User: Here is the target, an anti-sigma factor antagonist from Desulfovibrio, or possibly one domain of it: MGTLTITRQATALIVQLYGELTLQTAPDFRKDIESAVNDNQTEYLVLDLSKVSFIDSSGIGMLVALKTQMTNRSISVFLLNPSEQARTTLQLVQLTSFFHILTGEDAMLTILPE

And here is the starting nanobody: QVQLQESGGGLVQAGGSLRLSCAASGRTDNIIYMGWFRQAPGKEREFVAAVFLIFAKLYYADSVKGRFTISRDNAKNTVFLQMNSLKPEDTAVYYCAGTEEDGDPSDPSSYEYWGKGTQVTVSS

The predicted pose of the binder on its target:
Amino acid sequence: MGTLTITRQATALIVQLYGELTLQTAPDFRKDIESAVNDNQTEYLVLDLSKVSFIDSSGIGMLVALKTQMTNRSISVFLLNPSEQARTTLQLVQLTSFFHILTGEDAMLTILPE
Amino acid sequence: QVQLQESGGGLVQAGGSLRLSCAASGRTDNIIYMGWFRQAPGKEREFVAAVFLIFAKLYYADSVKGRFTISRDNAKNTVFLQMNSLKPEDTAVYYCAGTEEDGDPSDPSSYEYWGKGTQVTVSS
């Protein structure tokens, strides 16, 4: 079953997702992410997808719904290190520009405290 | 699509203080760095300070450390530069900059959006 790990830095909530993001797993991920956001004073939600092995159209739909919901709450959403499969899937459905994607060591890893 | 507007510049005596403001408007929710640069007559534009908004991490040029403080007002999409202990060599046009892209916050080529600038003049 998919799990997630939550870390907080300033007003950023960093959620690392594990496993697959699909029809069967997306509702639980969304519920857990929403609960974590509601329990904190969050301005930024960073979804670390580096451990997500597969994402399908249902998983992408969950990410769209979540970003829309967070935007209505003035919370900025970022996708961190999605796999090549995930990036290709986003391109196929023409949603790459809808998400703000951060990759590699550029800003996040160089800037993150230990 | 993003517009930056500086304010707060002016004339001040050496040892004095000024506070610059930079208001961001438009589609600002994807901005990840905001910063200040300055350009004195006859010199290259140089880095002053920046903030990585996601983690509130602050960066300063060596020449201003301890004298200048960058801060932000999240509710108003505004970044401030508090300038204390001003010296005549701080005289310059100060520019606000912002970007949605990862990069070196001290490098002006990393920034997509620029304000028109505000003049700071420090008299001796």
């Amino acid at each position: 079953m998919g799990t997630l790990t939550i870390t907080r830095q300033a007003t950023a909530l960093i959620v690392q997702l594990y496993g697959e993001l699909t029809l069967q797993t997306a509702p639980d991920f969304r519920k857990d992410i929403e609960s974590a956001v509601n329990d904190n004073q969050t301005e930024y939600l960073v979804l670390d997808l580096s451990k997500v092995s597969f994402i399908d159209s249902s998983g992408i739909g969950m990410l769209v719904a979540l970003k829309t919901q967070m935007t209505n709450r003035s919370i900025s959403v970022f996708l961190l290190n999605p796999s090549e499969q995930a990036r290709t899937t986003l391109q196929l459905v023409q949603l790459t520009s809808f998400f703000h994607i951060l990759t590699g060591e550029d800003a996040m890893l160089t800037i993150l405290p230990e | 699509q993003v517009q930056l507007q500086e304010s707060g510049g002016g004339l001040v005596q050496a040892g004095g203080s000024l506070r610059l403001s930079c208001a961001a408007s438009g589609r600002t929710d994807n901005i990840i760095y905001m910063g200040w640069f300055r350009q004195a007559p006859g010199k290259e534009r140089e880095f002053v300070a920046a903030v990585f908004l996601i983690f509130a991490k602050l960066y300063y040029a060596d020449s201003v450390k301890g004298r200048f403080t960058i801060s932000r007002d999240n509710a108003k999409n505004t970044v401030f530069l508090q300038m204390n202990s001003l010296k005549p060599e701080d005289t310059a046009v100060y520019y606000c900059a912002g970007t949605e892209e990862d990069g070196d916050p001290s490098d002006p080529s990393s920034y997509e959006y620029w304000g028109k600038g505000t003049q700071v003049t420090v008299s001796s």

What does the site look like?

Expert: It is a largely hydrophobic strand surface, including the target's Tyr44, Val46, Phe78, His100 and Leu102. Around it lie helical Thr71 and loop residues such as Glu43, Ser74 and Thr103 to Asp106. Numbering is sequential along each chain, with no antibody scheme. Every structure and binding outcome here is computed, not measured.

User: The starting nanobody is the first working design. Is a mutant with threonine in place of Asn30 and serine in place of Ile32 in CDR1, plus tryptophan in place of Lys57 in CDR2, a stronger or weaker binder?

Expert: Weaker, by prediction. Neither it nor the starting design settles into a reliable pose, so contacts cannot explain the difference.

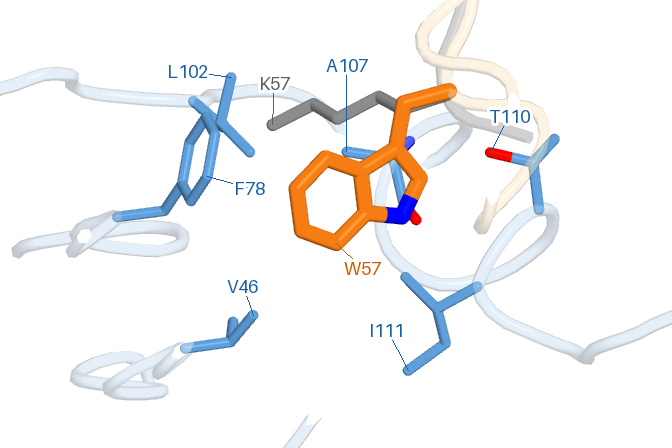
Tryptophan in place of Lys57 near target Phe78 and Leu102, with the old binder overlaid on the new pose, the old side chain gray, the new orange and target residues blue. Each close-up shows one of several predicted models, with close polar atoms joined by dashes; only those that persist from model to model count as bonds in the text.

User: If the working design acquires leucine in place of Asp29 in CDR1, which way does binding move?

Expert: Upward, most likely. A credible pose appears, with Leu29 resting against the target's Ser74 and Ser76 and its backbone hydrogen bonding to Ser76. An uncharged side chain is probably easier to shield from water here. Leu29 is kept.

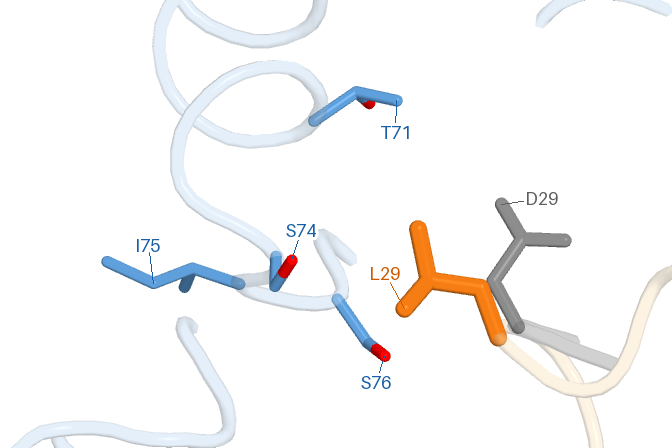
Leucine in place of Asp29, with target Thr71, Ser74 and Ser76.

User: Does threonine in place of Glu100 in CDR3 strengthen or weaken the complex?

Expert: It is predicted to weaken it. Glu100 hydrogen bonds through its backbone to the target's His100, whereas the mutant has no dependable pose. Threonine's branched side chain may disfavor the loop shape that bond needs. Glu100 stays.

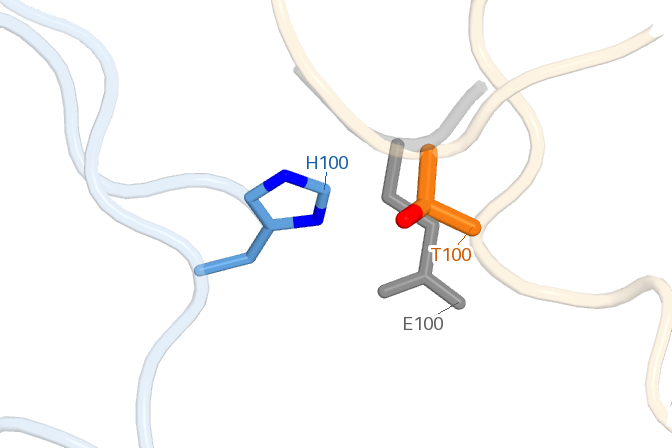
Threonine in place of Glu100, with target His100.

User: True or false: aspartate in place of Asn30 changes binding very little.

Expert: False; predicted binding improves. Asn30 only lies against the target's His100, while Asp30 also hydrogen bonds to it, and a carboxylate is a good acceptor for a histidine NH. That seems to outweigh the binder's Asp102 losing contact with target Leu109. Asp30 joins the working design.

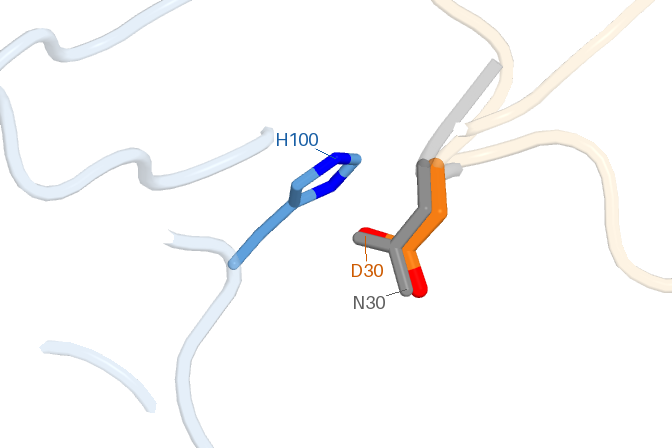
Aspartate in place of Asn30, with target His100.

User: Does binding survive valine in place of Leu29, together with tryptophan in place of Ile54 and tyrosine in place of Phe55 in CDR2?

Expert: No, it weakens sharply in the prediction, and the pose becomes uncertain. In the working design, Leu29 meets the target's Ser74 and Ser76, Ile54 its Tyr44 and Phe78, and Phe55 its Gln9, Ala12 and Ile14. The larger rings may crowd that surface, but no single replacement can be blamed. All are dropped.

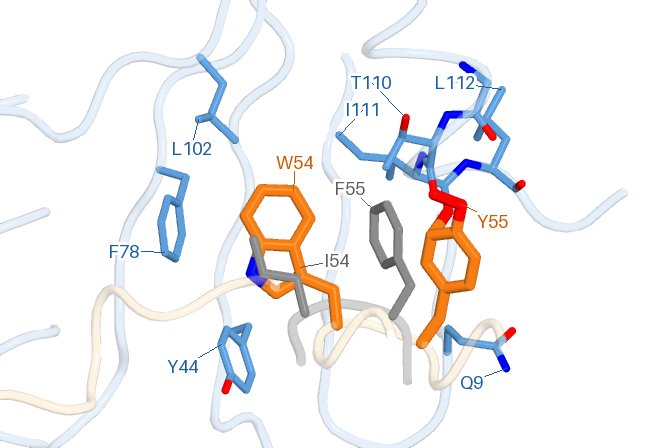
Tryptophan in place of Ile54 and tyrosine in place of Phe55, with target Gln9, Tyr44 and Phe78.

User: Can you tell me whether leucine in place of Phe55 improves or worsens binding?

Expert: The modelling says it improves it. Leucine keeps the contact with the target's Gln9, gives up Ala12 and Ile14, and reaches Ile111. A smaller, flexible hydrophobe may seat more easily than a rigid ring, though the contacts alone don't settle it. Leu55 is carried forward.

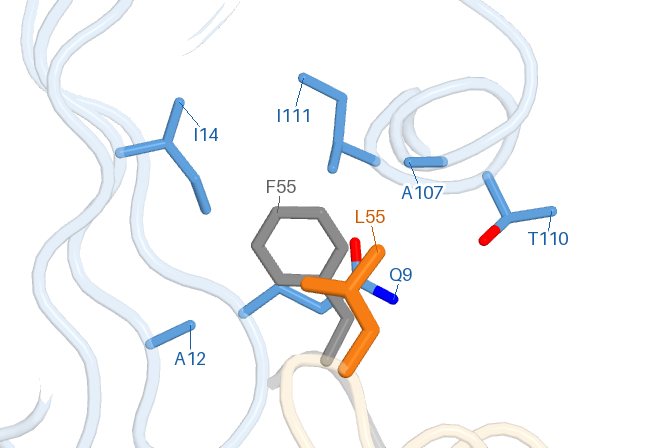
Leucine in place of Phe55, with target Gln9, Ala12, Ile14 and Ile111.

User: Is the mutant with valine in place of Ile54 stronger or weaker than the working design?

Expert: It is predicted to be weaker. Valine still touches the target's Tyr44 and Phe78, and the binder's Leu29 even regains packing against target Ser76. With one carbon fewer, valine presumably fills the space by those rings less well. Ile54 stays.

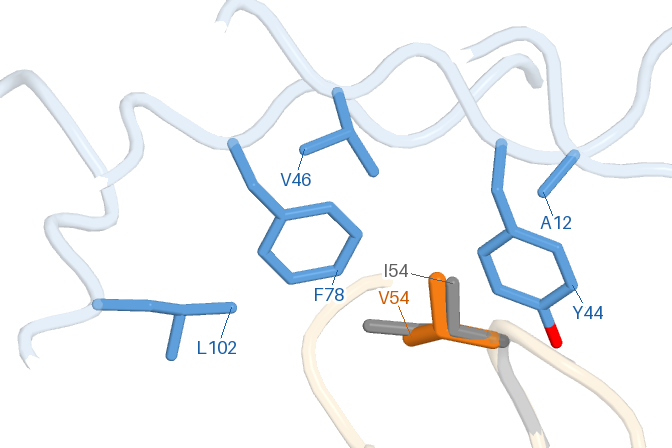
Valine in place of Ile54, with target Tyr44 and Phe78.

User: Suppose the working design takes phenylalanine in place of Tyr33 in CDR1, with glutamate in place of Asp102 and threonine in place of Ser106 in CDR3. Where does binding go?

Expert: Up, in the prediction. Binder positions 33 and 106 make no consistent contact before or after. Asp102 touches the target's Ala107 and hydrogen bonds to its backbone. The longer Glu102 instead lies along target Leu102 and Thr103, hydrogen bonding to the Thr103 side chain and the backbone of Thr103 and Gly104. That suggests a cause, though this mutant cannot isolate it. All three are kept.

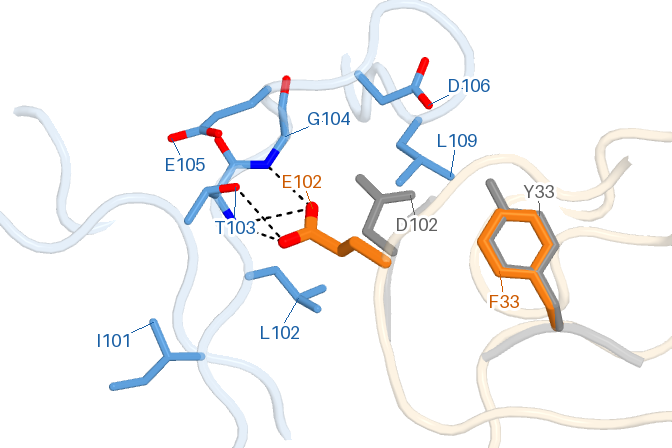
Glutamate in place of Asp102 and phenylalanine in place of Tyr33, with target Leu102, Thr103 and Gly104.

User: Does proline in place of Ile32 strengthen or weaken the complex?

Expert: It weakens the modelled complex greatly. Ile32 leans on the target's Phe78, and with proline no convincing pose remains. Proline may both remove that hydrophobic contact and distort CDR1. Ile32 is retained.

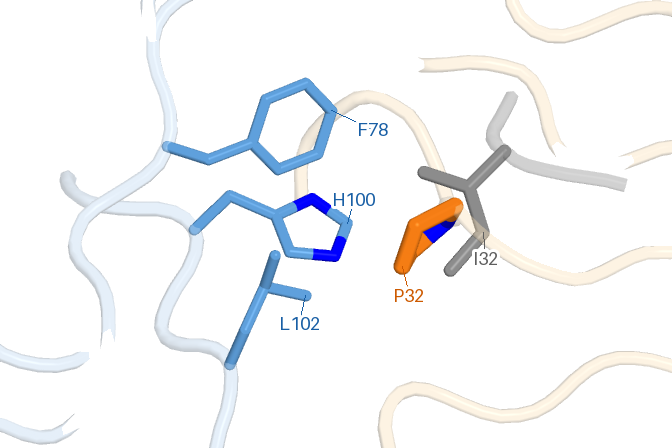
Proline in place of Ile32, with target Phe78, His100 and Leu102.

User: True or false: tyrosine in place of Leu53 in CDR2 makes little difference.

Expert: False; predicted binding deteriorates. Both side chains contact the target's Tyr44, but the binder's Asp30 loses its hydrogen bond to target His100, while Leu29 picks up packing on target Ser76. The bulkier ring perhaps nudges the whole nanobody. Leu53 stays.

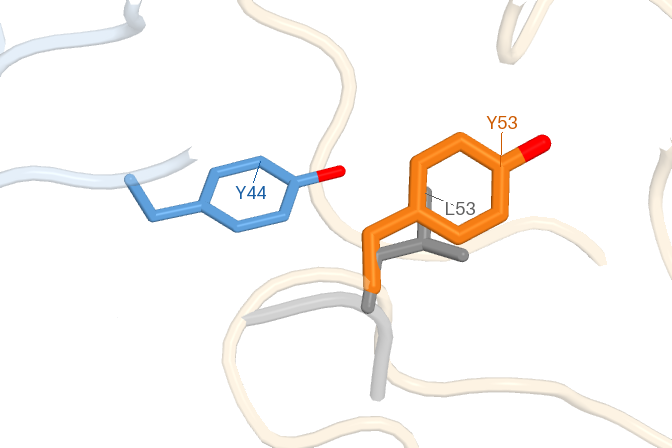
Tyrosine in place of Leu53, with target Tyr44.

User: Does binding survive tryptophan in place of Pro105 in CDR3 intact?

Expert: Yes, it is predicted to be about the same. Neither residue engages the target steadily, which may explain the tolerance. A new hydrogen bond from the binder's Gly103 backbone to target Asp106 brings no clear benefit, and Pro105 remains.

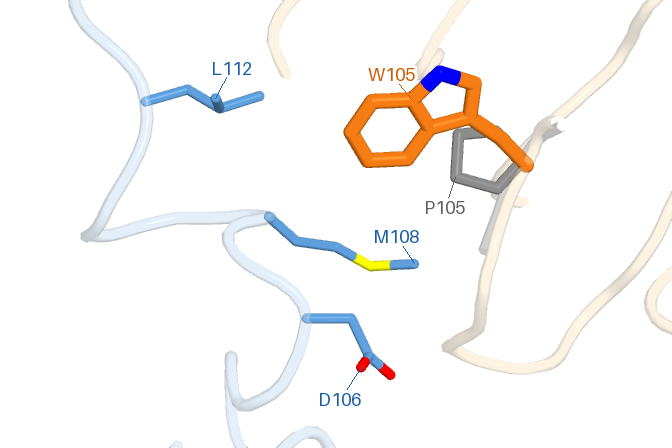
Tryptophan in place of Pro105, with target Asp106, Met108 and Leu112.

User: Does phenylalanine in place of Ile54 improve or worsen binding?

Expert: It worsens predicted binding severely. The ring reaches the target's Val46 and Leu102 as well as Tyr44 and Phe78, but touching more does not mean fitting better. Since valine also falls short, the spot seems to demand isoleucine's size and shape. Ile54 stays.

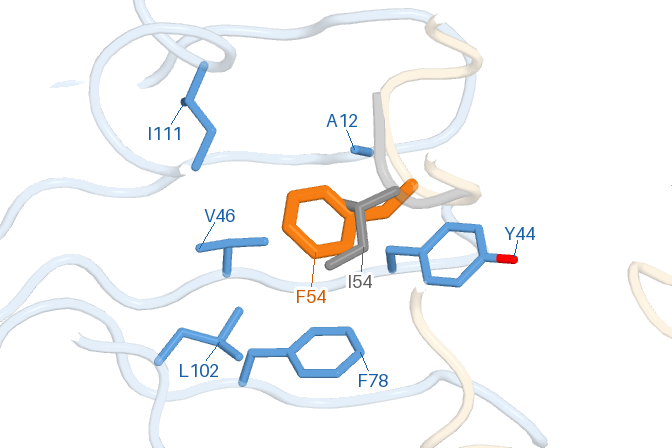
Phenylalanine in place of Ile54, with target Tyr44, Val46, Phe78 and Leu102.

User: Is a mutant with aspartate in place of Glu102 stronger or weaker?

Expert: Weaker, as modelled. Aspartate merely touches the target's Asp106, losing the packing on its Leu102 and Thr103 and the hydrogen bonds to Thr103 and Gly104. The charge is unchanged, so reach probably matters. This reversal isolates a contribution from Glu102, which stays.

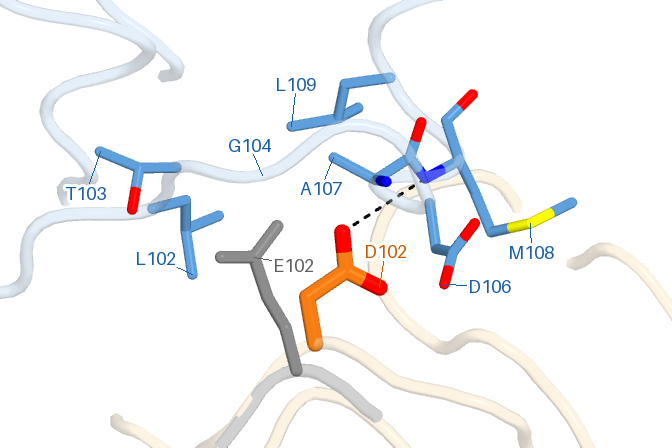
Aspartate in place of Glu102, with target Thr103, Gly104 and Asp106.

User: With aspartate in place of Leu29, phenylalanine in place of Leu55 and arginine in place of Lys57, which way would binding move?

Expert: Downward, most likely. Asp29 keeps the backbone hydrogen bond to the target's Ser76 but loses leucine's packing on Thr71 and Ser74. Phe55 spreads beyond target Gln9 to Ala12, Ile14 and Ile111 through Pro113. Where Lys57 only grazes target Gln9 and Thr110, Arg57 forms a salt bridge with Glu114 and a hydrogen bond to the Leu112 backbone. Undoing the earlier gains at 29 and 55 may explain the decline, while arginine's own effect is unclear. None is kept.

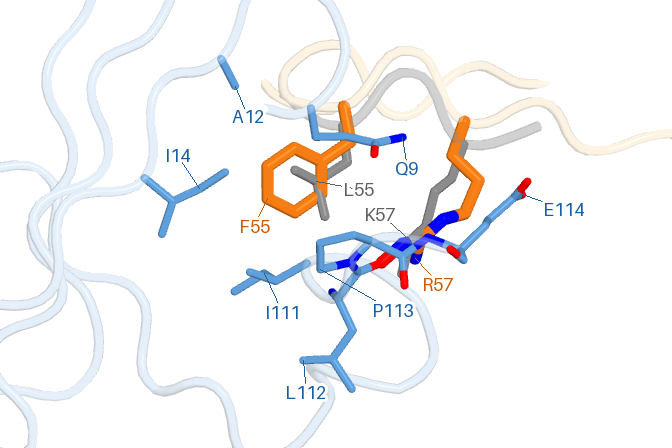
Phenylalanine in place of Leu55 and arginine in place of Lys57, with target Gln9, Leu112 and Glu114.

User: Does alanine in place of Ile54 strengthen or weaken the complex?

Expert: It is predicted to weaken it greatly, leaving no trustworthy pose. A methyl group probably cannot cover the target's Tyr44 and Phe78 as isoleucine does, extending the trend seen with valine. Ile54 remains.

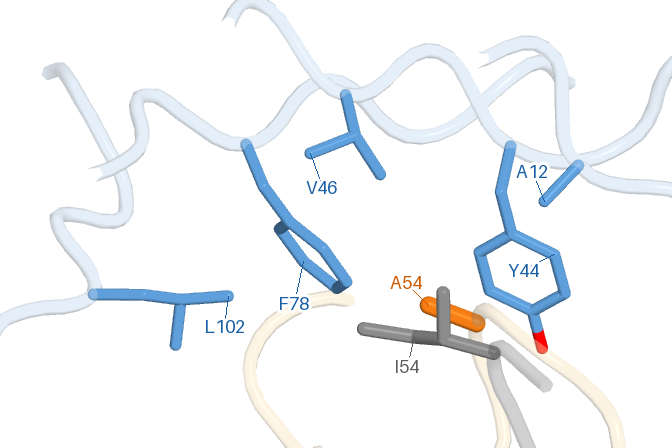
Alanine in place of Ile54, with target Tyr44 and Phe78.

User: True or false: proline in place of Leu53 hardly changes binding.

Expert: False; computed binding falls steeply. Proline still touches the target's Tyr44, so the contacts don't explain it. Its constrained backbone might misplace neighboring Ile54. Leu53 is retained.

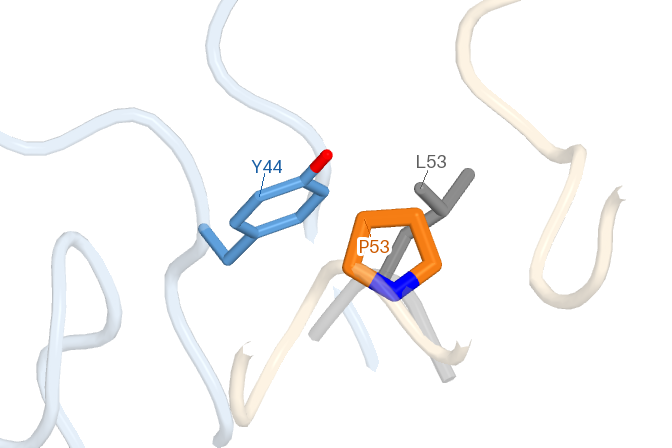
Proline in place of Leu53, with target Tyr44.

User: Does binding come through phenylalanine in place of Glu102 intact?

Expert: No, it is expected to weaken. The ring contacts the target's Leu102, Ala107, Thr110 and Ile111, but the hydrogen bonds to Thr103 and Gly104 vanish, and the binder's Phe52 leaves target Leu109. Hydrophobic packing apparently cannot replace a carboxylate that reaches the loop. Glu102 stays.

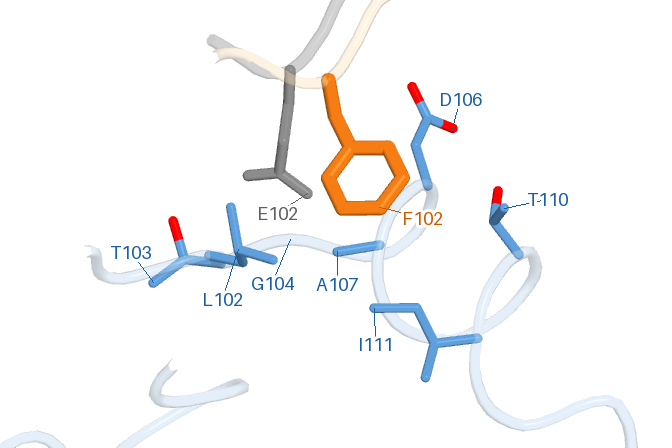
Phenylalanine in place of Glu102, with target Leu102, Ala107, Thr110 and Ile111.

User: Do valine in place of Ile32, leucine in place of Phe33 and arginine in place of Lys57 together improve or worsen binding?

Expert: They worsen it, by prediction. Val32 still meets the target's Phe78, and Leu33 brushes target Met108, where Phe33 has no lasting contact. Arg57 trades lysine's glancing contacts for a hydrogen bond to the target's Ala107 backbone. Smaller hydrophobes may pack less well, but the effects cannot be separated. None is adopted.

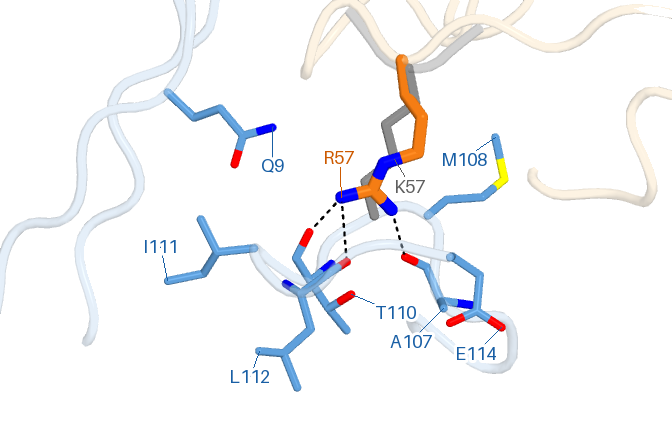
Arginine in place of Lys57, with target Gln9, Ala107 and Thr110.

User: Which design is best overall?

Expert: The one carrying Leu29, Asp30, Phe33, Leu55, Glu102 and Thr106, which has a well-defined modelled interface and is predicted to bind far better than the start: QVQLQESGGGLVQAGGSLRLSCAASGRTLDIIFMGWFRQAPGKEREFVAAVFLILAKLYYADSVKGRFTISRDNAKNTVFLQMNSLKPEDTAVYYCAGTEEEGDPTDPSSYEYWGKGTQVTVSS

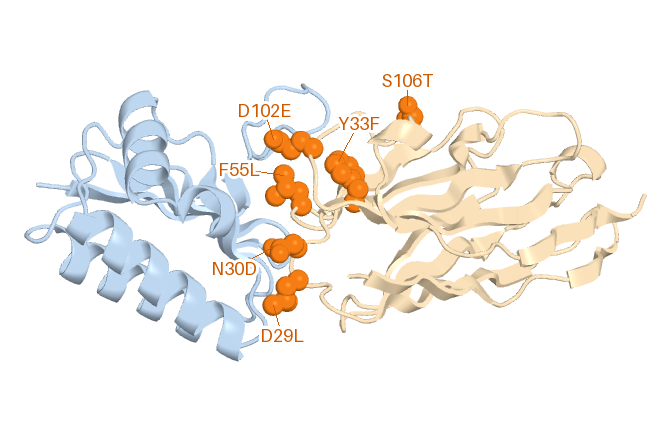
The final complex, with the target pale blue, the binder pale orange and side chains that differ from the start as orange spheres.

User: So what does this target want from a binder?

Expert: The predictions favor a hydrophobic center of well-fitted aliphatic side chains: Ile54 against the target's Tyr44 and Phe78, Ile32 against Phe78, and Leu53 against Tyr44. Around it, they favor Leu29 by target Thr71, Ser74 and Ser76, and Leu55 by Gln9, with Phe52 covering target Leu109.

At the rim, they favor precisely placed acids: Asp30 bonding to target His100, Glu100 meeting the same histidine through its backbone, and Glu102 reaching target Thr103 and Gly104. The framework adds contacts that no mutant tests, with Arg72 engaging target Glu43 and Tyr44, and Lys76 the backbone of target Glu43 and Ser74.

They argue against proline at binder positions 32 or 53, shrinking Ile54, shortening Glu102 and threonine at 100. They also disfavor the aromatic rings tried at 53, 54, 55 and 102, even where those touch more of the target.